Q: The target is a polyketide cyclase/dehydrase from Pseudomonadota: MEDVNVSVVRELNAPVDAVWDVVSDFGNVSWAMPGAKVDVIGEGPGMIRRLHMPDGGSVEEVLETRDATARSFSYTIPGDMPMPVSNFRAWVQLEPVGGNGTRVSWNASAKALPGSSGAEGQAIFEGLYGQLIDSLEAHLATV

The starting minibinder is: MSEKERKKRRRIREAFERFLEVGEETKEAYFEAIENGEDVELVKYLAFQAWIEALWEYRRAILAD

All structures and outcomes here are model predictions, and experiments might show something different.

What does glutamine in place of the binder's Lys44, in helix 2, do?

A: Predicted affinity falls, so the starting design remains the running best. Lysine only grazes the target's Ser135, and glutamine brushes that residue, Gln131 and Asp134. Losing a positive charge near the acidic Asp134 may be the cost.

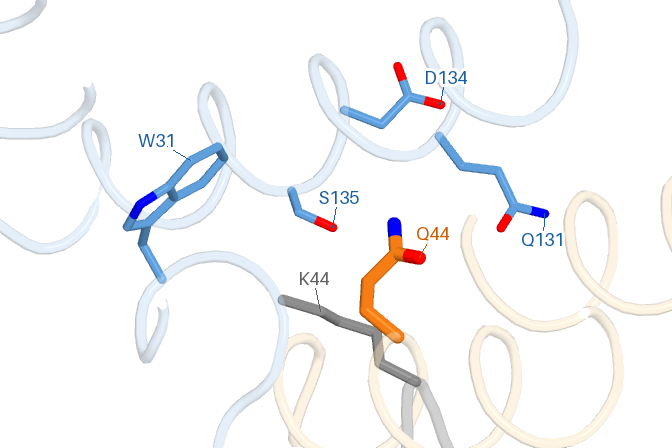
Glutamine (orange) in place of Lys44 (gray), with the target's Trp31, Gln131, Asp134 and Ser135 in blue. Dashes in these pictures mark polar contacts in a single prediction; only those that persist from model to model count as bonds in the text.

Q: And leucine in place of Thr26, in helix 1?

A: The design is predicted to bind worse and is dropped. Threonine lightly touches the target's Gln131, whereas leucine finds no lasting partner. The binder's Trp51 also loses the target's Gly127 and Gln131, suggesting disturbed packing nearby.

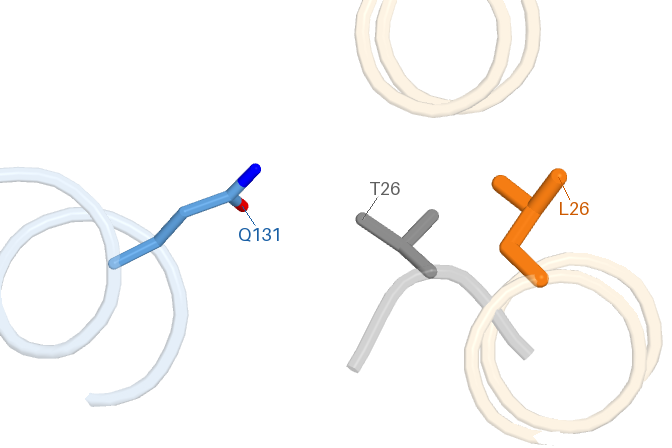
Leucine in place of Thr26, with the target's Gln131.

Q: How does methionine in place of Tyr58, in helix 2, fare?

A: It is inferior by the score and is set aside. Both side chains lie against the target's Pro84 and Ile124, but methionine cannot reproduce tyrosine's hydrogen bonds to Ser116 and Glu120. This spot probably needs a polar group as well as bulk.

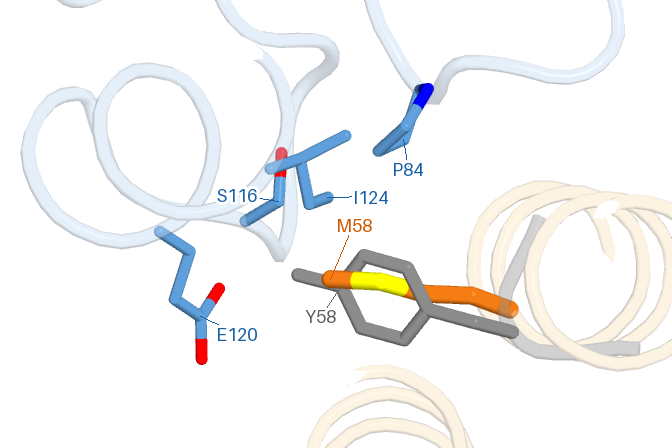
Methionine in place of Tyr58, with the target's Pro84, Ser116, Glu120 and Ile124.

Q: What about tyrosine in place of Phe19, in helix 1?

A: This design is less likely to bind, by the model, and is discarded. Either ring rests on the target's Ile124, so the contacts offer no explanation. The added hydroxyl may suit this nonpolar patch poorly.

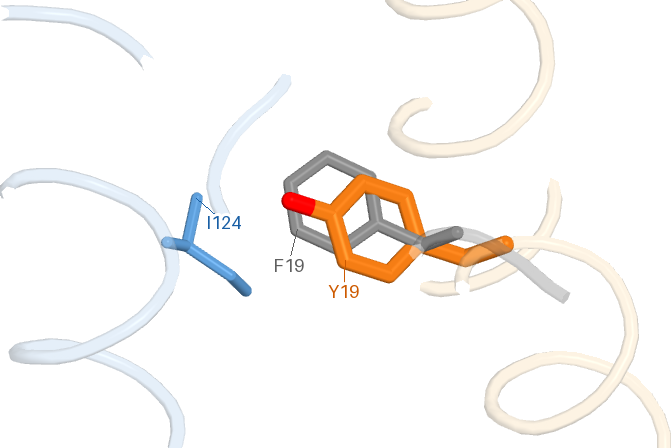
Tyrosine in place of Phe19, with the target's Ile124.

Q: Histidine in place of Ile12, in the same helix?

A: Predicted affinity falls, and isoleucine stays. Histidine turns a faint contact with the target's Gly115 into a hydrogen bond to its backbone. However, the binder's Arg59 and Ile62 both leave the target's Pro84, which may outweigh that bond.

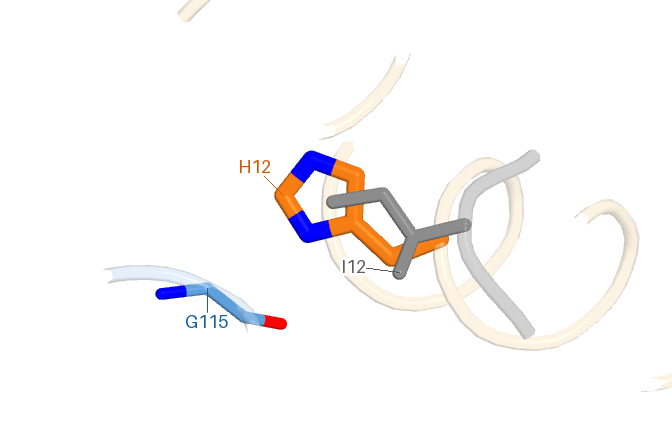
Histidine in place of Ile12, with the target's Gly115.

Q: What happens with aspartate in place of Glu41, in helix 2?

A: The design is predicted to bind worse and is not kept. Both acids touch the target's Pro34, leaving the cause unclear, although aspartate is generally less favorable in a helix.

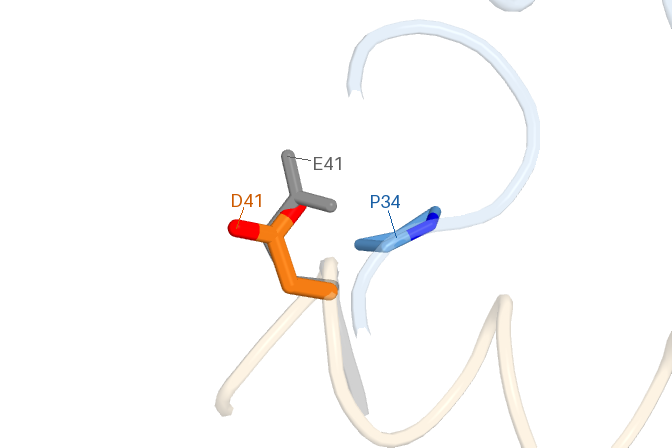
Aspartate in place of Glu41, with the target's Pro34.

Q: And glutamine in place of Glu41?

A: Predicted affinity is about level, so glutamate stays. Contact with the target's Pro34 loosens, while the binder's Tyr45 gains a hydrogen bond to the target's Gly35 backbone. The negative charge appears dispensable.

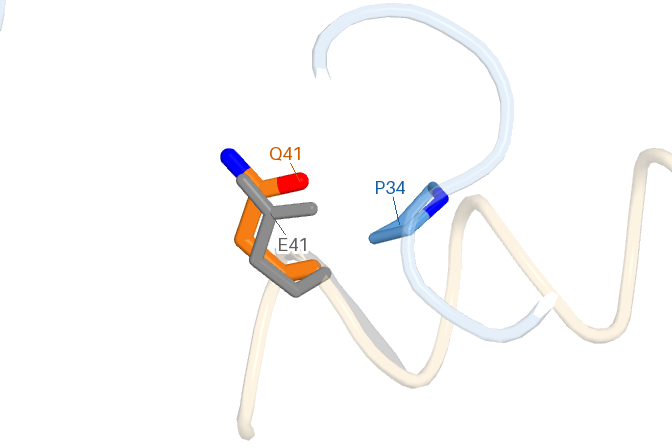
Glutamine in place of Glu41, with the target's Pro34.

Q: What does phenylalanine in place of Trp56, in helix 2, do?

A: It is inferior by the score, and tryptophan remains. The smaller ring keeps the target's Pro82 but exchanges Met81 for the charged Asp55, probably a poorer partner. The binder's Trp51 also slips off the target's Gly127 and Gln131.

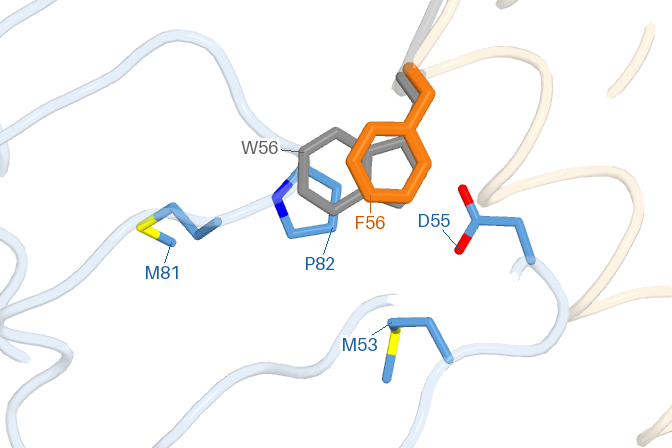
Phenylalanine in place of Trp56, with the target's Asp55, Met81 and Pro82.

Q: Tyrosine in place of Ile62, near the end of helix 2?

A: Predicted affinity falls sharply, and the substitution is dropped. Isoleucine nestles against the target's Pro84, Gly115 and Ser116; tyrosine loses Ser116 and hydrogen-bonds to the Pro114 backbone. The binder's Leu55, Trp56 and Arg59 each lose a contact, suggesting that the large ring displaces the helix.

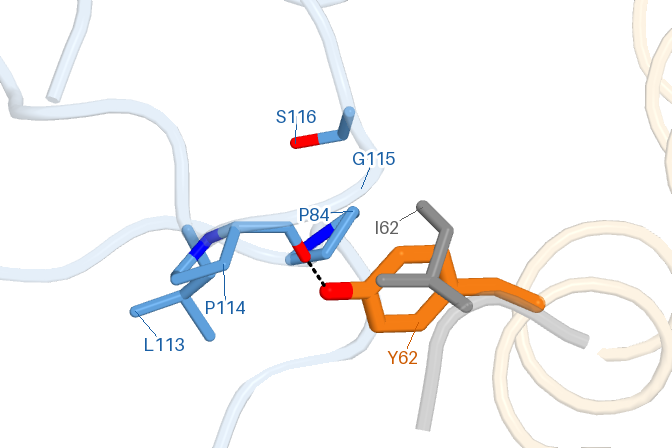
Tyrosine in place of Ile62, with the target's Pro84, Pro114, Gly115 and Ser116.

Q: What about phenylalanine in place of both Tyr30, in helix 1, and Ile52, in helix 2?

A: This design is predicted to bind better and becomes the running best. Phe30 meets the target's Asp134, where tyrosine had no stable contact, and Phe52 keeps isoleucine's contact with Pro82. The binder's Thr26 and Gly23 backbone also form hydrogen bonds to the target's Gln131. Neither substitution can be credited alone.

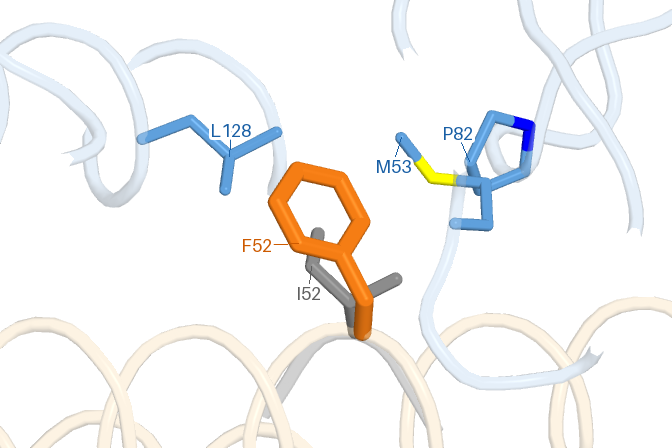
Phenylalanine in place of Ile52, with the target's Met53, Pro82 and Leu128.

Q: Valine in place of Ala47, in helix 2?

A: Predicted affinity rises, making this the running best. Valine reaches the target's Gln131, which alanine does not, plausibly filling a gap. The binder's Gly23 and Thr26 lose their bonds to that glutamine, and its Lys44 switches from hydrogen-bonding the target's Ser135 to the Trp31 backbone.

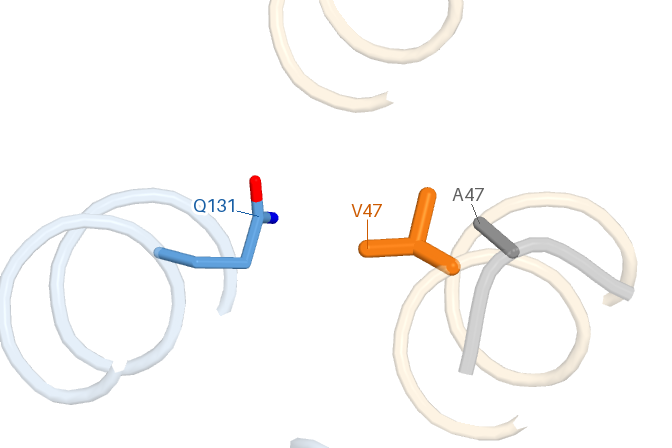
Valine in place of Ala47, with the target's Gln131.

Q: How about tryptophan in place of Tyr45 with valine in place of Phe52, both in helix 2?

A: The design is comparable by the score, and neither is kept. Trp45 settles on the target's Gly35 and Ala36, which tyrosine only skims. Position 52 retains the target's Met53 but trades Pro82 for Pro54. A gain and a loss could be cancelling.

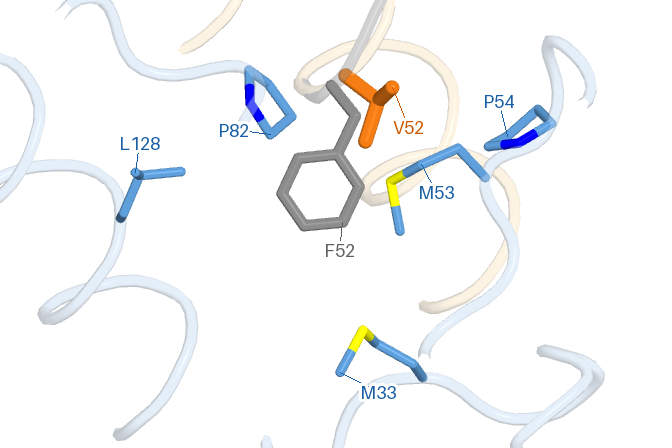
Valine in place of Phe52, with the target's Met53, Pro54 and Pro82.

Q: And tyrosine in place of Glu41 with aspartate in place of Arg59, also in helix 2?

A: The design is far less likely to bind, by the model, and is discarded. No reliable bound arrangement emerges. Glu41 touches the target's Pro34 in the running best, while Arg59 forms a salt bridge with Asp80 and hydrogen bonds to the Met81 and Met83 backbone. Aspartate could repel Asp80, though the substitutions' effects cannot be separated.

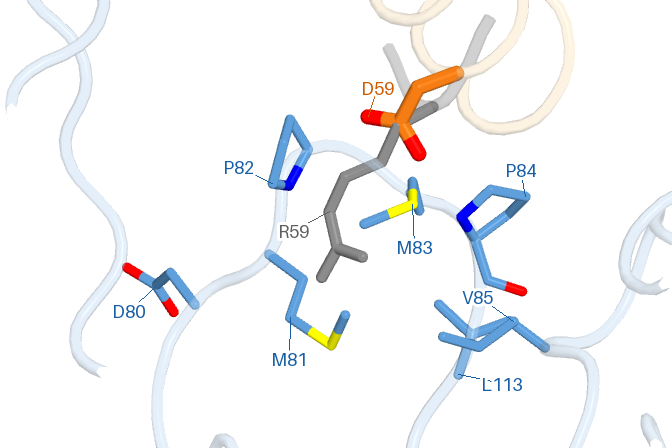
Aspartate in place of Arg59, with the target's Asp80, Met81, Pro82 and Met83.

Q: What does histidine in place of Tyr58 do?

A: Predicted affinity hardly moves, so tyrosine stays. Histidine loses the target's Ile124 and Ser116 but keeps Pro84 and the hydrogen bond to Glu120. Given methionine's result, a ring able to bond with Glu120 seems to be what matters.

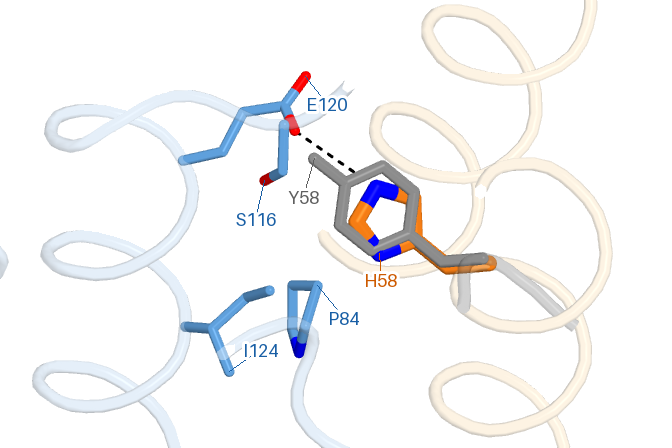
Histidine in place of Tyr58, with the target's Pro84, Ser116, Glu120 and Ile124.

Q: Valine in place of Ile62?

A: It is superior by the score and becomes the running best. Valine keeps the target's Pro84, Gly115 and Ser116. The binder's Ile12, Phe16 and Phe19 gain contacts with the target's Gly115, Ala123 and Leu128, respectively, although the Arg59 salt bridge is lost. Less bulk may let helix 1 sit closer.

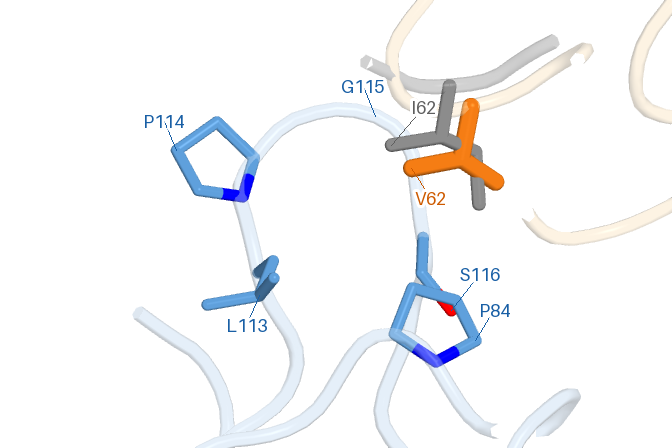
Valine in place of Ile62, with the target's Pro84, Gly115 and Ser116.

Q: Tryptophan in place of Phe48, in helix 2?

A: The design is predicted to bind about equally well, and phenylalanine remains. Tryptophan keeps the target's Met33, gains Leu132 and hydrogen-bonds to the Ala32 backbone, but gives up Met53 and Pro54. The exchange appears even.

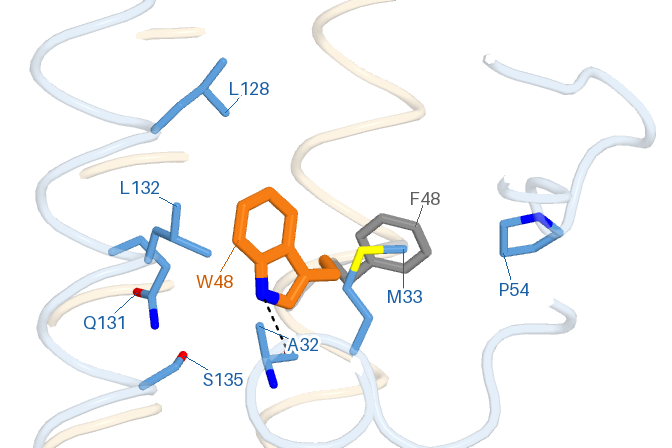
Tryptophan in place of Phe48, with the target's Ala32, Met33, Pro54 and Leu132.

Q: What about serine in place of Lys27, in helix 1?

A: Predicted affinity is essentially unchanged, so lysine stays. Lysine has no lasting contact and serine merely grazes the target's Gln131, so the position probably contributes little.

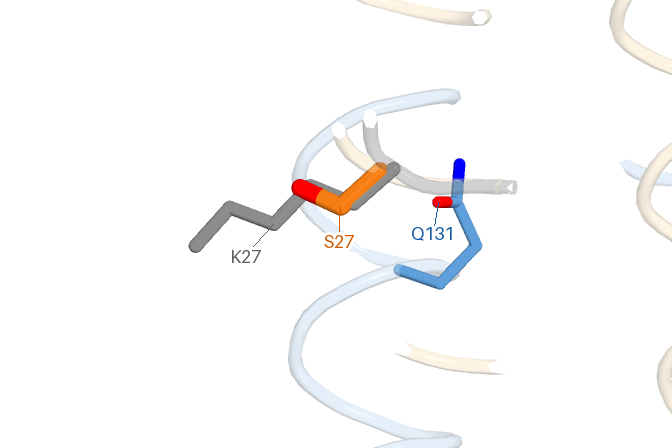
Serine in place of Lys27, with the target's Gln131.

Q: Asparagine in place of Phe30?

A: It is similar by the score and is not adopted. Contact shifts from the target's Asp134 to Ala138, which the binder's Ile34 also reaches. An aromatic ring seems unnecessary here.

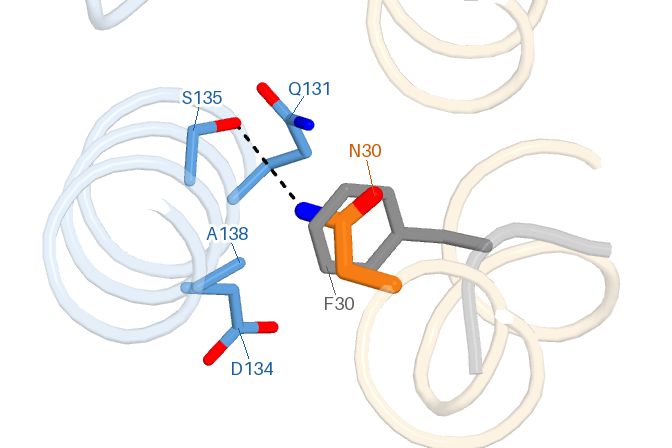
Asparagine in place of Phe30, with the target's Asp134 and Ala138.

Q: And valine in place of Phe19?

A: The design is more likely to bind, by the model, and becomes the running best. Valine keeps the target's Ile124 but loses Leu128. The binder's Trp56 gains the target's Asp80 and Met81, while its Tyr58 loses the bond to Ser116. With tyrosine inferior here, a compact nonpolar group may fit best, though the mixed contact changes leave this uncertain.

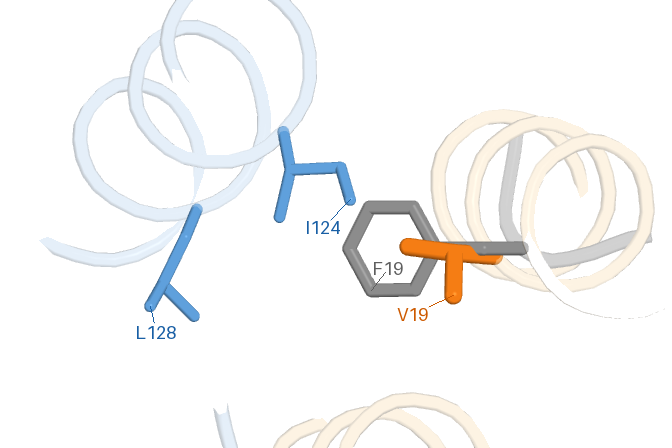
Valine in place of Phe19, with the target's Ile124 and Leu128.

Q: Which design is best overall?

A: That last one, predicted to bind far better than the start. It carries Val19, Phe30, Val47, Phe52 and Val62: MSEKERKKRRRIREAFERVLEVGEETKEAFFEAIENGEDVELVKYLVFQAWFEALWEYRRAVLAD

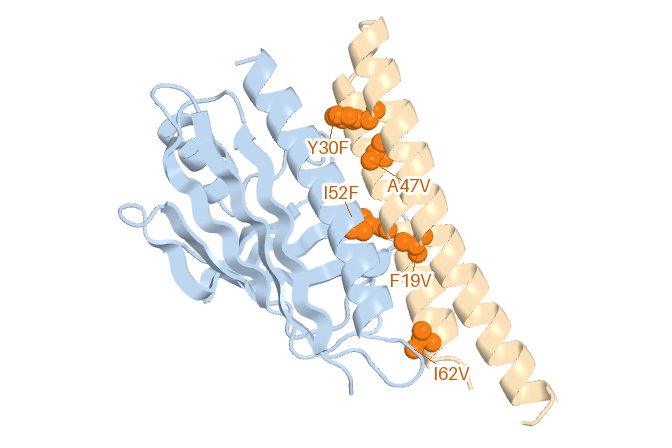
The final complex, with the target pale blue, the binder pale orange and the substituted side chains as orange spheres.

Q: What does this target want from a binder?

A: The predictions favor a largely nonpolar face on helix 2. The binder's Phe48, Trp51, Phe52, Leu55 and Trp56 cover the target's Met33, Met53, Met81 to Met83, Gly127 and Leu128, while Phe16 on helix 1 rests on Glu120 and Ile124.

They also favor specific polar partners: Lys44 at the target's Trp31 backbone, a hydrogen-bonding ring at 58 for Glu120, and Arg59, whose salt bridge with Asp80 is present again in the final design. Compact valines suit binder positions 19, 47 and 62, facing the target's Ile124, Gln131 and Pro84, respectively.

The predictions argue against tyrosine at 19 or 62, histidine at 12, leucine at 26, glutamine at 44, aspartate at 41, a smaller ring at 56, methionine at 58, and aspartate at 59 combined with tyrosine at 41.